Biochemist: The target is the Stress responsive A/B Barrel Domain protein from Pacificibacter: MIIHSVYCAIRAETEQKKIDAVFAKLEKLVTVCDGLLSFQTGPNIDLEHKSQKFTHGFVMKFDSQSALEAYAVHPDHIAAGGDLVAICEGGGDGIMVFDLAV

The starting antibody Fv, numbered sequentially along each chain, is: VH: QVQLQQPGAELVKPGASVRLSCKASGYTFKVVIMYWVRQRPGQGLQSIGGIIVYNGNTNFNERFKTKATLTVDKSSSIAYLQLNSLTSEDSAVYYCTRGDVFPSPFNFEYWGQGTLVTVSA VL: DIQMTQTTSSLSASLGDRVTISCRASQDVDGKVNWYQQKPDGTVKLLIYYARFLVSGVSSRFSGSGSGTDYSLTIKNLEQEDIATYFCQQVLTLPLTFGGGTKLEIK

A model of the two together, with the target as the first chain:
């Protein structure tokens, strides 16, 4: 099982409706990607004040590494990922990914 | 360091086929998209198509759907472009390039040096 | 297919100049435009992705801007090594398509 965690430094001027649209696209991937078991997101409450620039994020659970690899190149993920990159500070430099095998 | 190695030149006769290679090193080959680009003498860059390495799925510019075949050999990390029924109009430099899936798909940061294909009567 | 048009095919400038290269898409491409430099020896290098993001290791003399259908690449403090042909490319939808290129010459 793979826990795919993504944290992103979304630019401060980004409209909330655009952020919501990107996360809605990501959430919909649960219905189209085999082996993608769940999608979770929520407000970053950052109790310890250690998030730095990473203001947003989400967590996905995959049943296998093969499922994660299939997700990575799925056309709908490619589209949603590109939209996420486009709203991040520094583009791809504003995204941090942890892939934990559990 | 990601590197894409292509042979420098191929000389072929009209009507023949040629298979161009692109050997990748310095990364995991499974989770990438390999693209091929044509440049005729004195002209711009034209996309041929790409192959998703992990599943072999291809996408082609309509112009190339019957002219070209894309394959990969995952074990050797080599992508192949086969061109069929060559004419003088196919004389060009053929580049391979890599599209990483993340952070930006279609971010063609790494390019081969190109293979000059000459089709001579 | 989305057409990418670079109406200026050749551009002459002096060392130290600021140069702007334009690219127009046949439809809105939502900022999904990349810029490439091709040196005279054929070497191709990605400069800018998604209209404005500078690739790591590319000189900060390069910048990109634009939205919708209109995009541009700016090169400031022009240097001899900037002699090249510059291509835009839309990366919103397949098939991916290039502009015709703008050749930059130093006079």
């Amino acid at each position: 099982m793979i826990i795919h965690s993504v944290y992103c430094a979304i630019r401060a001027e980004t409209e909330q409706k655009k952020i919501d649209a990107v996360f809605a696209k990501l959430e919909k991937l649960v219905t189209v990607c085999d082996g993608l078991l769940s999608f979770q997101t929520g407000p970053n409450i950052d109790l310890e004040h250690k998030s730095q620039k990473f203001t947003h994020g989400f967590v996905m659970k995959f049943d296998s590494q093969s499922a994660l690899e299939a997700y990575a190149v799925h056309p709908d993920h490619i589209a949603a990922g590109g939209d996420l990159v486009a709203i991040c500070e520094g583009g791809g430099d504003g995204i941090m990914v942890f892939d934990l095998a559990v | 360091q990601v590197q894409l190695q292509q042979p420098g030149a191929e000389l072929v006769k009209p009507g023949a086929s040629v298979r161009l290679s692109c050997k990748a090193s310095g990364y995991t080959f499974k989770v990438v998209i390999m693209y091929w680009v044509r440049q005729r003498p004195g002209q711009g860059l034209q996309s041929i198509g790409g192959i998703i390495v992990y599943n072999g799925n291809t996408n082609f510019n309509e112009r190339f759907k019957t002219k070209a075949t894309l394959t990969v050999d995952k074990s050797s990390s080599i992508a192949y472009l086969q061109l069929n029924s060559l004419t003088s109009e196919d004389s060009a430099v053929y580049y391979c390039t890599r599209g990483d899936v993340f952070p930006s798909p279609f971010n063609f940061e790494y390019w081969g040096q190109g293979t000059l294909v000459t089709v001579s009567a | 297919d989305i057409q990418m048009t670079q109406t200026t095919s050749s551009l002459s400038a002096s060392l130290g100049d600021r140069v702007t290269i334009s690219c127009r898409a046949s439809q809105d491409v939502d900022g999904k435009v990349n810029w490439y430099q091709q040196k005279p020896d054929g070497t191709v290098k990605l400069l800018i992705y998604y209209a404005r993001f500078l690739v790591s290791g590319v000189s900060s003399r390069f910048s990109g801007s634009g939205s919708g259908t209109d995009y541009s690449l700016t090169i400031k403090n022009l240097e001899q090594e900037d002699i090249a042909t510059y291509f835009c490319q839309q990366v919103l939808t397949l098939p991916l398509t290039f502009g015709g290129g703008t050749k930059l010459e130093i006079k």

Structural biologist: All the structures and binding effects we discuss are computed, not measured.

Biochemist: What comes of the first trial, VH F102H with VL F53Y?

Structural biologist: Computed binding goes down. In CDR-H3, VH His102 loses the phenylalanine's contact with target Ile95. In CDR-L2, VL Tyr53 still lies against target Ala86, Gly90 and Gly91, adding hydrogen bonds to Arg11 and the backbone of Ala86 and Cys88. These may not repay the lost hydrophobic contact. The starting design remains the current lead.

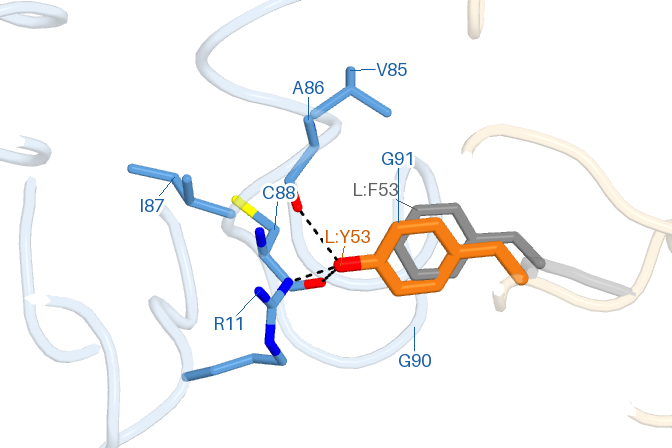
VL F53Y near target Arg11, Ala86 and Cys88, with the old side chain gray, the new one orange and target residues blue. These views use one predicted model apiece and draw its polar contacts as dashes; the description keeps to bonds found in a majority of the models.

Biochemist: What about VH Y54L with VL Y49D?

Structural biologist: That pair is predicted to bind worse. In CDR-H2, VH Leu54 touches target Glu69 instead of Ala70 and Val73. VL Tyr49, a framework residue, hydrogen-bonds to the backbone of target Gly92, whereas aspartate, probably too short to reach, makes no lasting contact.

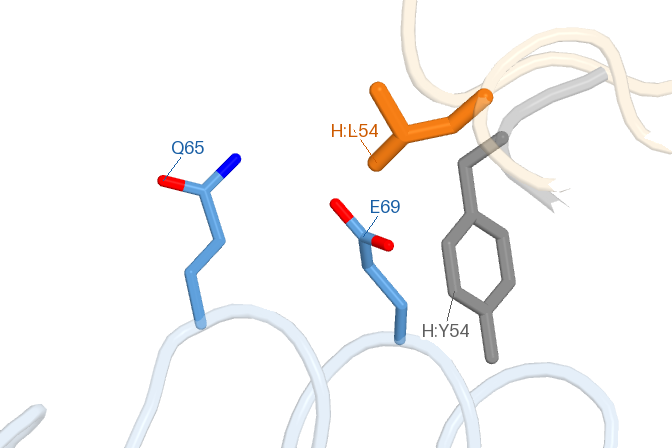
VH Y54L near target Gln65 and Glu69, with the old binder overlaid on the new pose.

Biochemist: And VH P105L with VL F53N?

Structural biologist: Computed binding is about the same, so the current lead stays. VH Leu105 meets target Ile78 as the proline does. VL Asn53 trades the ring's packing for a hydrogen bond to the backbone of target Gly91, possibly an even exchange.

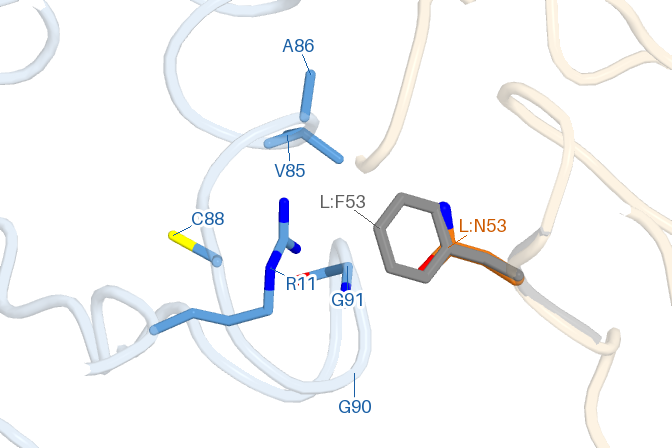
VL F53N beside target Ala86, Gly90 and Gly91.

Biochemist: How do VL Y49H and VL Y50R fare together?

Structural biologist: The calculation strongly disfavors them. They remove both the tyrosine that bonds to target Gly92 and its CDR-L2 neighbor, which covers target Gly82, Val85 and Ala86. That uncharged helical patch plausibly suits a ring better than a charged arginine, but the variant cannot be placed reliably, so its contacts are unknown.

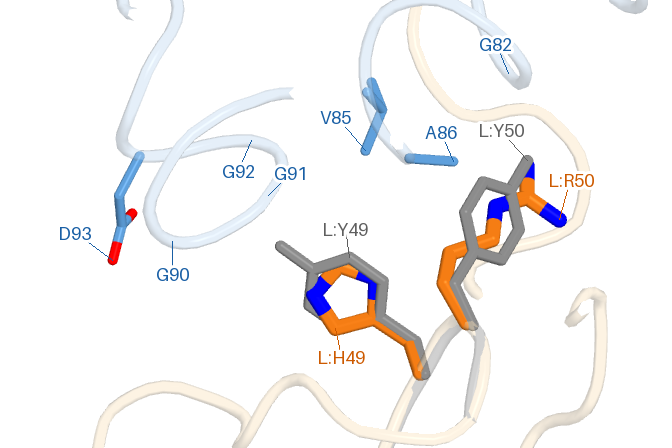
VL Y49H and Y50R, overlaid on the earlier design's pose, near target Gly82, Val85, Ala86 and Gly92.

Biochemist: What does VH P103A with VL F53V do?

Structural biologist: The predicted effect is negative. VH Pro103 only grazes target Gly81, Val85 and Gly92, and alanine grazes just Val85. VL Val53 keeps target Gly90 and Gly91 but loses Ala86. The smaller side chains seem to cover this surface less well, though either could be responsible.

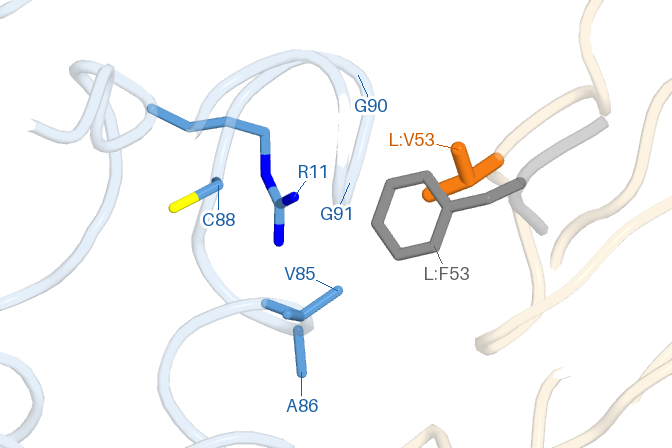
VL F53V beside target Ala86, Gly90 and Gly91.

Biochemist: Next is VH I52L with VL Y50R.

Structural biologist: By the model, this is far less likely to bind. In the current lead, VH Ile52 rests on target Val73 and VL Tyr50 on the helix around target Val85. The variant has no dependable placement, so contacts cannot explain the drop, but suspicion falls on the recurring arginine.

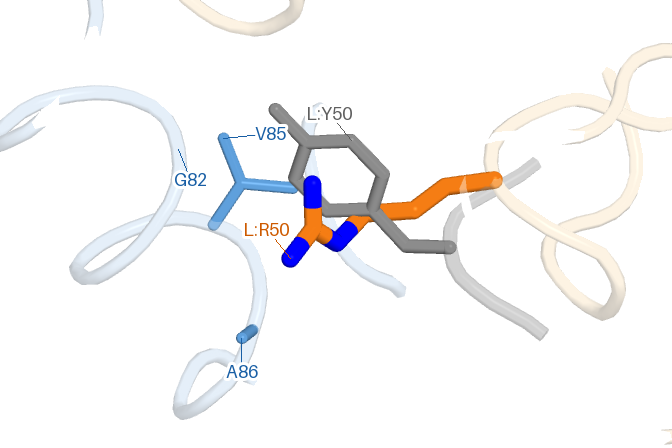
VL Y50R with target Gly82, Val85 and Ala86.

Biochemist: And VH V101G with VH F106V?

Structural biologist: Computed binding falls. VH Val101 touches target Ala72 and VH Phe106 touches target Ile78, and neither replacement holds a contact. VL Tyr50 also loses target Ala86, suggesting that trimming hydrophobic bulk from CDR-H3 loosens the fit elsewhere.

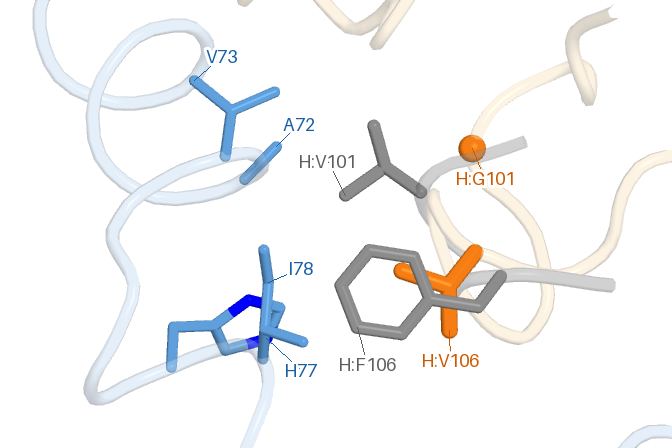
VH V101G and F106V near target Ala72, Val73 and Ile78.

Biochemist: What about VH F102Y with VH F106W?

Structural biologist: Predicted binding hardly changes, and the starting design is still the current lead. VH Tyr102 loses target Ile95, VH Trp106 only brushes target Ile78, and VH Tyr54 comes off target Val73. The contacts don't explain why those losses cost so little.

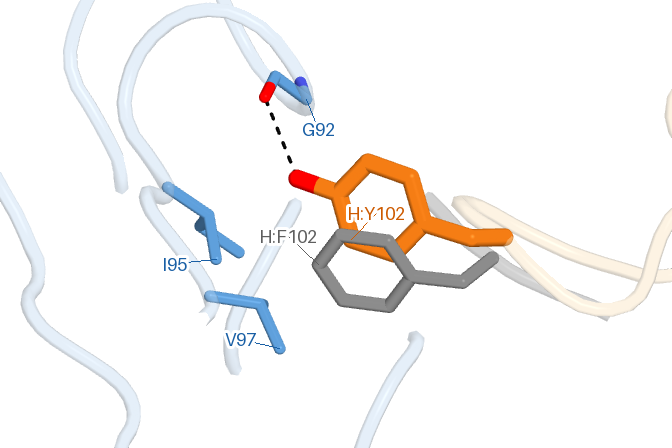
VH F102Y near target Gly92, Ile95 and Val97.

Biochemist: How does VH Y54L do with VH N107G?

Structural biologist: It is predicted to bind better, and this design becomes the current lead. VH Leu54 keeps target Val73 and exchanges Ala70 for Glu69. VH residue 107 has no stable target contact before or after, though glycine might let CDR-H3 settle differently. Neither mutation is tested alone, but leucine's presence here hints that VL Y49D was the liability in its earlier pairing.

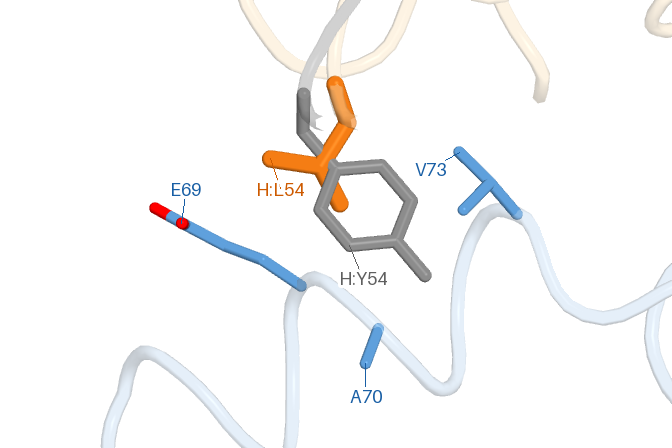
VH Y54L beside target Glu69, Ala70 and Val73.

Biochemist: What happens with VL D30E and VL Y50R?

Structural biologist: Computed binding drops sharply, with no trustworthy pose to inspect. VL Asp30, in CDR-L1, sits near the like-charged target Asp83, and glutamate retains that charge. Arginine removes the ring lying on target Gly82 and Val85. VL Y50R has now accompanied a large drop with three different partners, making it the likely cause.

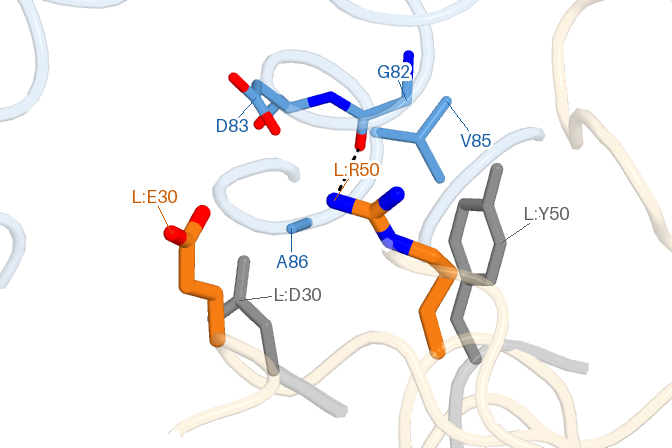
VL D30E and Y50R near target Gly82, Asp83 and Val85.

Biochemist: And VH V31F with VH L54Y?

Structural biologist: The calculation favors them, and both enter the current lead. In CDR-H1, VH Phe31 keeps valine's contact with target Glu69 and also reaches Ala72. The restored VH Tyr54 touches target Glu69 and Val73, as leucine does. Elsewhere, VH Val101 gains target Ile78 and VL Asp30 forms a salt bridge with target Lys18. Broader aromatic coverage of the helix may be what helps.

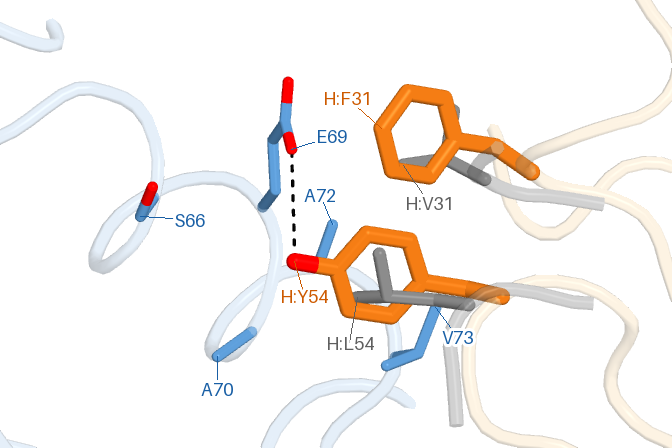
VH V31F and L54Y near target Glu69, Ala72 and Val73.

Biochemist: What does VH F102L with VL L96W give?

Structural biologist: A design less likely to bind, by the model. VH Phe102 now rests on target Ala72, as does leucine, while VL residue 96 in CDR-L3 has no persistent target contact either way. VH Pro103 loses target Gly92, so the cost may come from an indirect shift of CDR-H3.

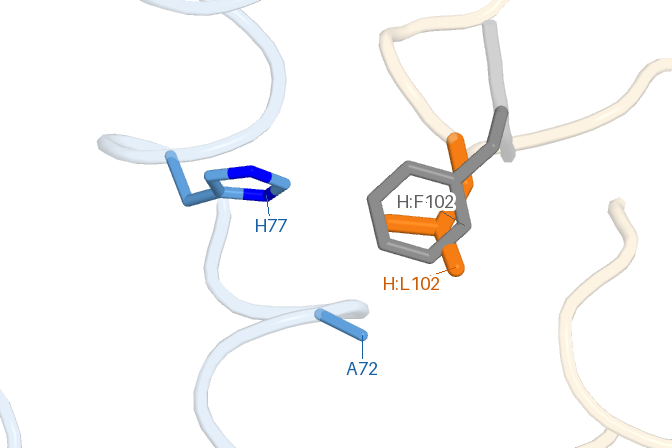
VH F102L near target Ala72 and His77.

Biochemist: How about VH Y54F with VL Y49R?

Structural biologist: The predicted effect is negative. VH Phe54 preserves the packing against target Glu69 and Val73. VL Arg49, however, gives up the hydrogen bond to target Gly92, and VL Phe53 slips off target Ala86. That points toward the VL mutation without isolating it.

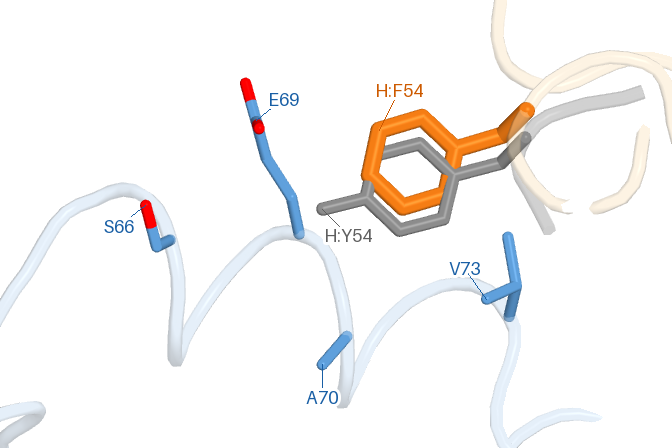
VH Y54F beside target Glu69 and Val73.

Biochemist: And VH Y54I with VL Y50M?

Structural biologist: They are predicted to bind much worse. VH Ile54 still meets target Glu69 and Val73, but VL Met50 keeps only target Gly82, losing Val85 and Ala86. I infer that hydrophobicity alone is not enough there, and that the broad, flat ring matters.

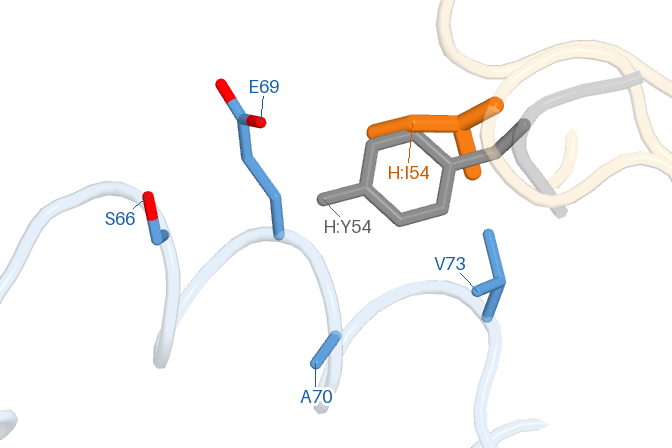
VH Y54I beside target Glu69 and Val73.

Biochemist: What comes of VH F29S with VH K30P?

Structural biologist: Computed binding goes up, making this the current lead. VH residue 29 has no stable target contact in either form, and VH Pro30 gives up lysine's salt bridge with target Glu69. Across the interface, VL Arg52 gains packing against target Arg11, despite their like charges. These contacts don't readily explain the gain; proline's restricted backbone may help shape CDR-H1.

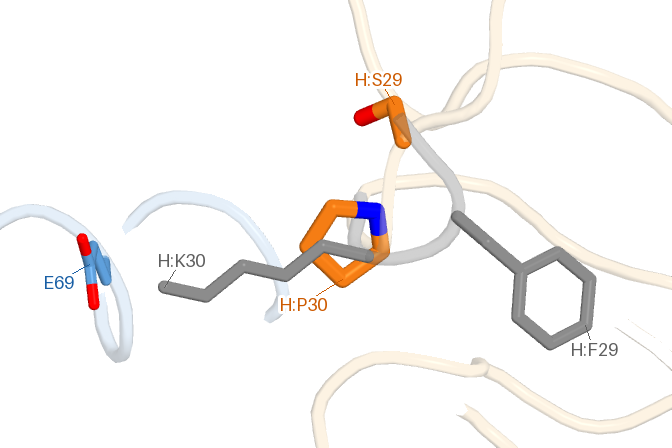
VH F29S and K30P near target Glu69.

Biochemist: What about VH F31Y with VL Y49A?

Structural biologist: That pair is heavily disfavored by the calculation. VH Phe31 now touches target Glu69 and Val73; tyrosine adds a hydrogen bond to Glu69 but loses Val73. VL Ala49 loses the bond to target Gly92, while VL Arg52 and Phe53 part from target Arg11 and Ala86, respectively. VL Tyr49 may therefore also support the neighboring loop.

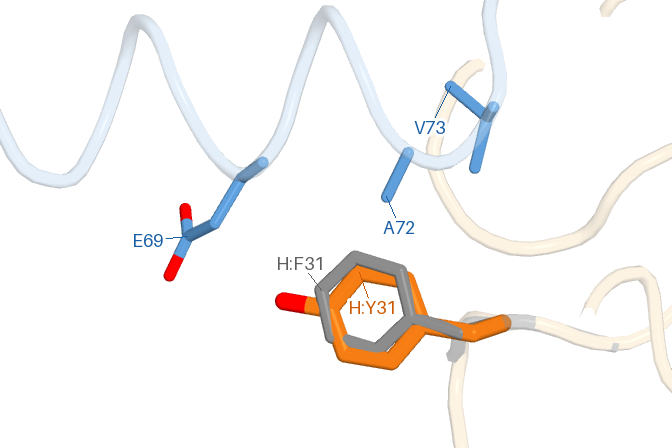
VH F31Y near target Glu69, Ala72 and Val73.

Biochemist: Which design is best overall?

Structural biologist: The one carrying VH F29S, K30P, V31F and N107G, with VH Tyr54 restored and VL unchanged. It is predicted to bind far better than the start, with a confidently modelled interface: VH: QVQLQQPGAELVKPGASVRLSCKASGYTSPFVIMYWVRQRPGQGLQSIGGIIVYNGNTNFNERFKTKATLTVDKSSSIAYLQLNSLTSEDSAVYYCTRGDVFPSPFGFEYWGQGTLVTVSA VL: DIQMTQTTSSLSASLGDRVTISCRASQDVDGKVNWYQQKPDGTVKLLIYYARFLVSGVSSRFSGSGSGTDYSLTIKNLEQEDIATYFCQQVLTLPLTFGGGTKLEIK

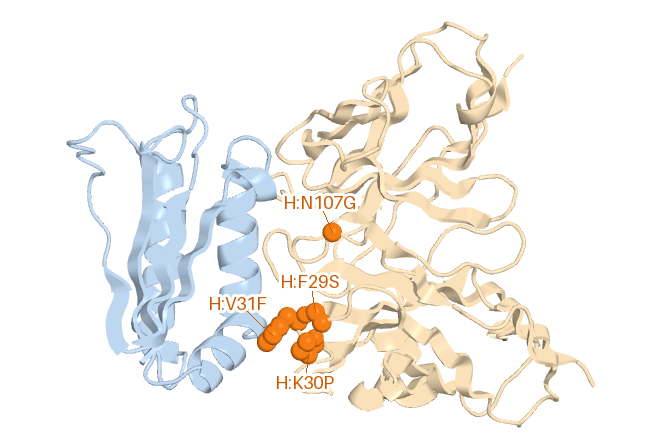
The whole final complex, with the target pale blue, the binder pale orange and side chains that differ from the start as orange spheres.

Biochemist: So what does this target want from a binder?

Structural biologist: The predictions favor aromatic and hydrophobic side chains spread over its helices and glycine-rich loop. The clearest preferences are VL Tyr50 over target Gly82, Val85 and Ala86, and VL Tyr49 bonding to the backbone of target Gly92. Every trial replacing either lowers computed binding, though always alongside another mutation. VL Phe53 covers target Ala86, Gly90 and Gly91, with asparagine apparently tolerated. VL Lys32 and Asp30 supply complementary charges to target Asp83 and Lys18, respectively.

On the other side, the favored design sets VH Phe31, Ile52 and Tyr54 around target Val73, with both rings also on Glu69 and the tyrosine hydrogen-bonding to it. Leucine also seems acceptable at VH position 54. VH Val101, Pro105 and Phe106 gather on target Ile78, while VH Phe102 meets target Ala72. VH Ser29, Pro30 and Gly107 arrive in favored pairs without lasting target contacts, so loop shape may matter too.

The predictions argue against shrinking the CDR-H3 hydrophobic residues together, assuming that extra hydrogen bonds repay lost packing, and above all replacing VL Tyr49 or Tyr50.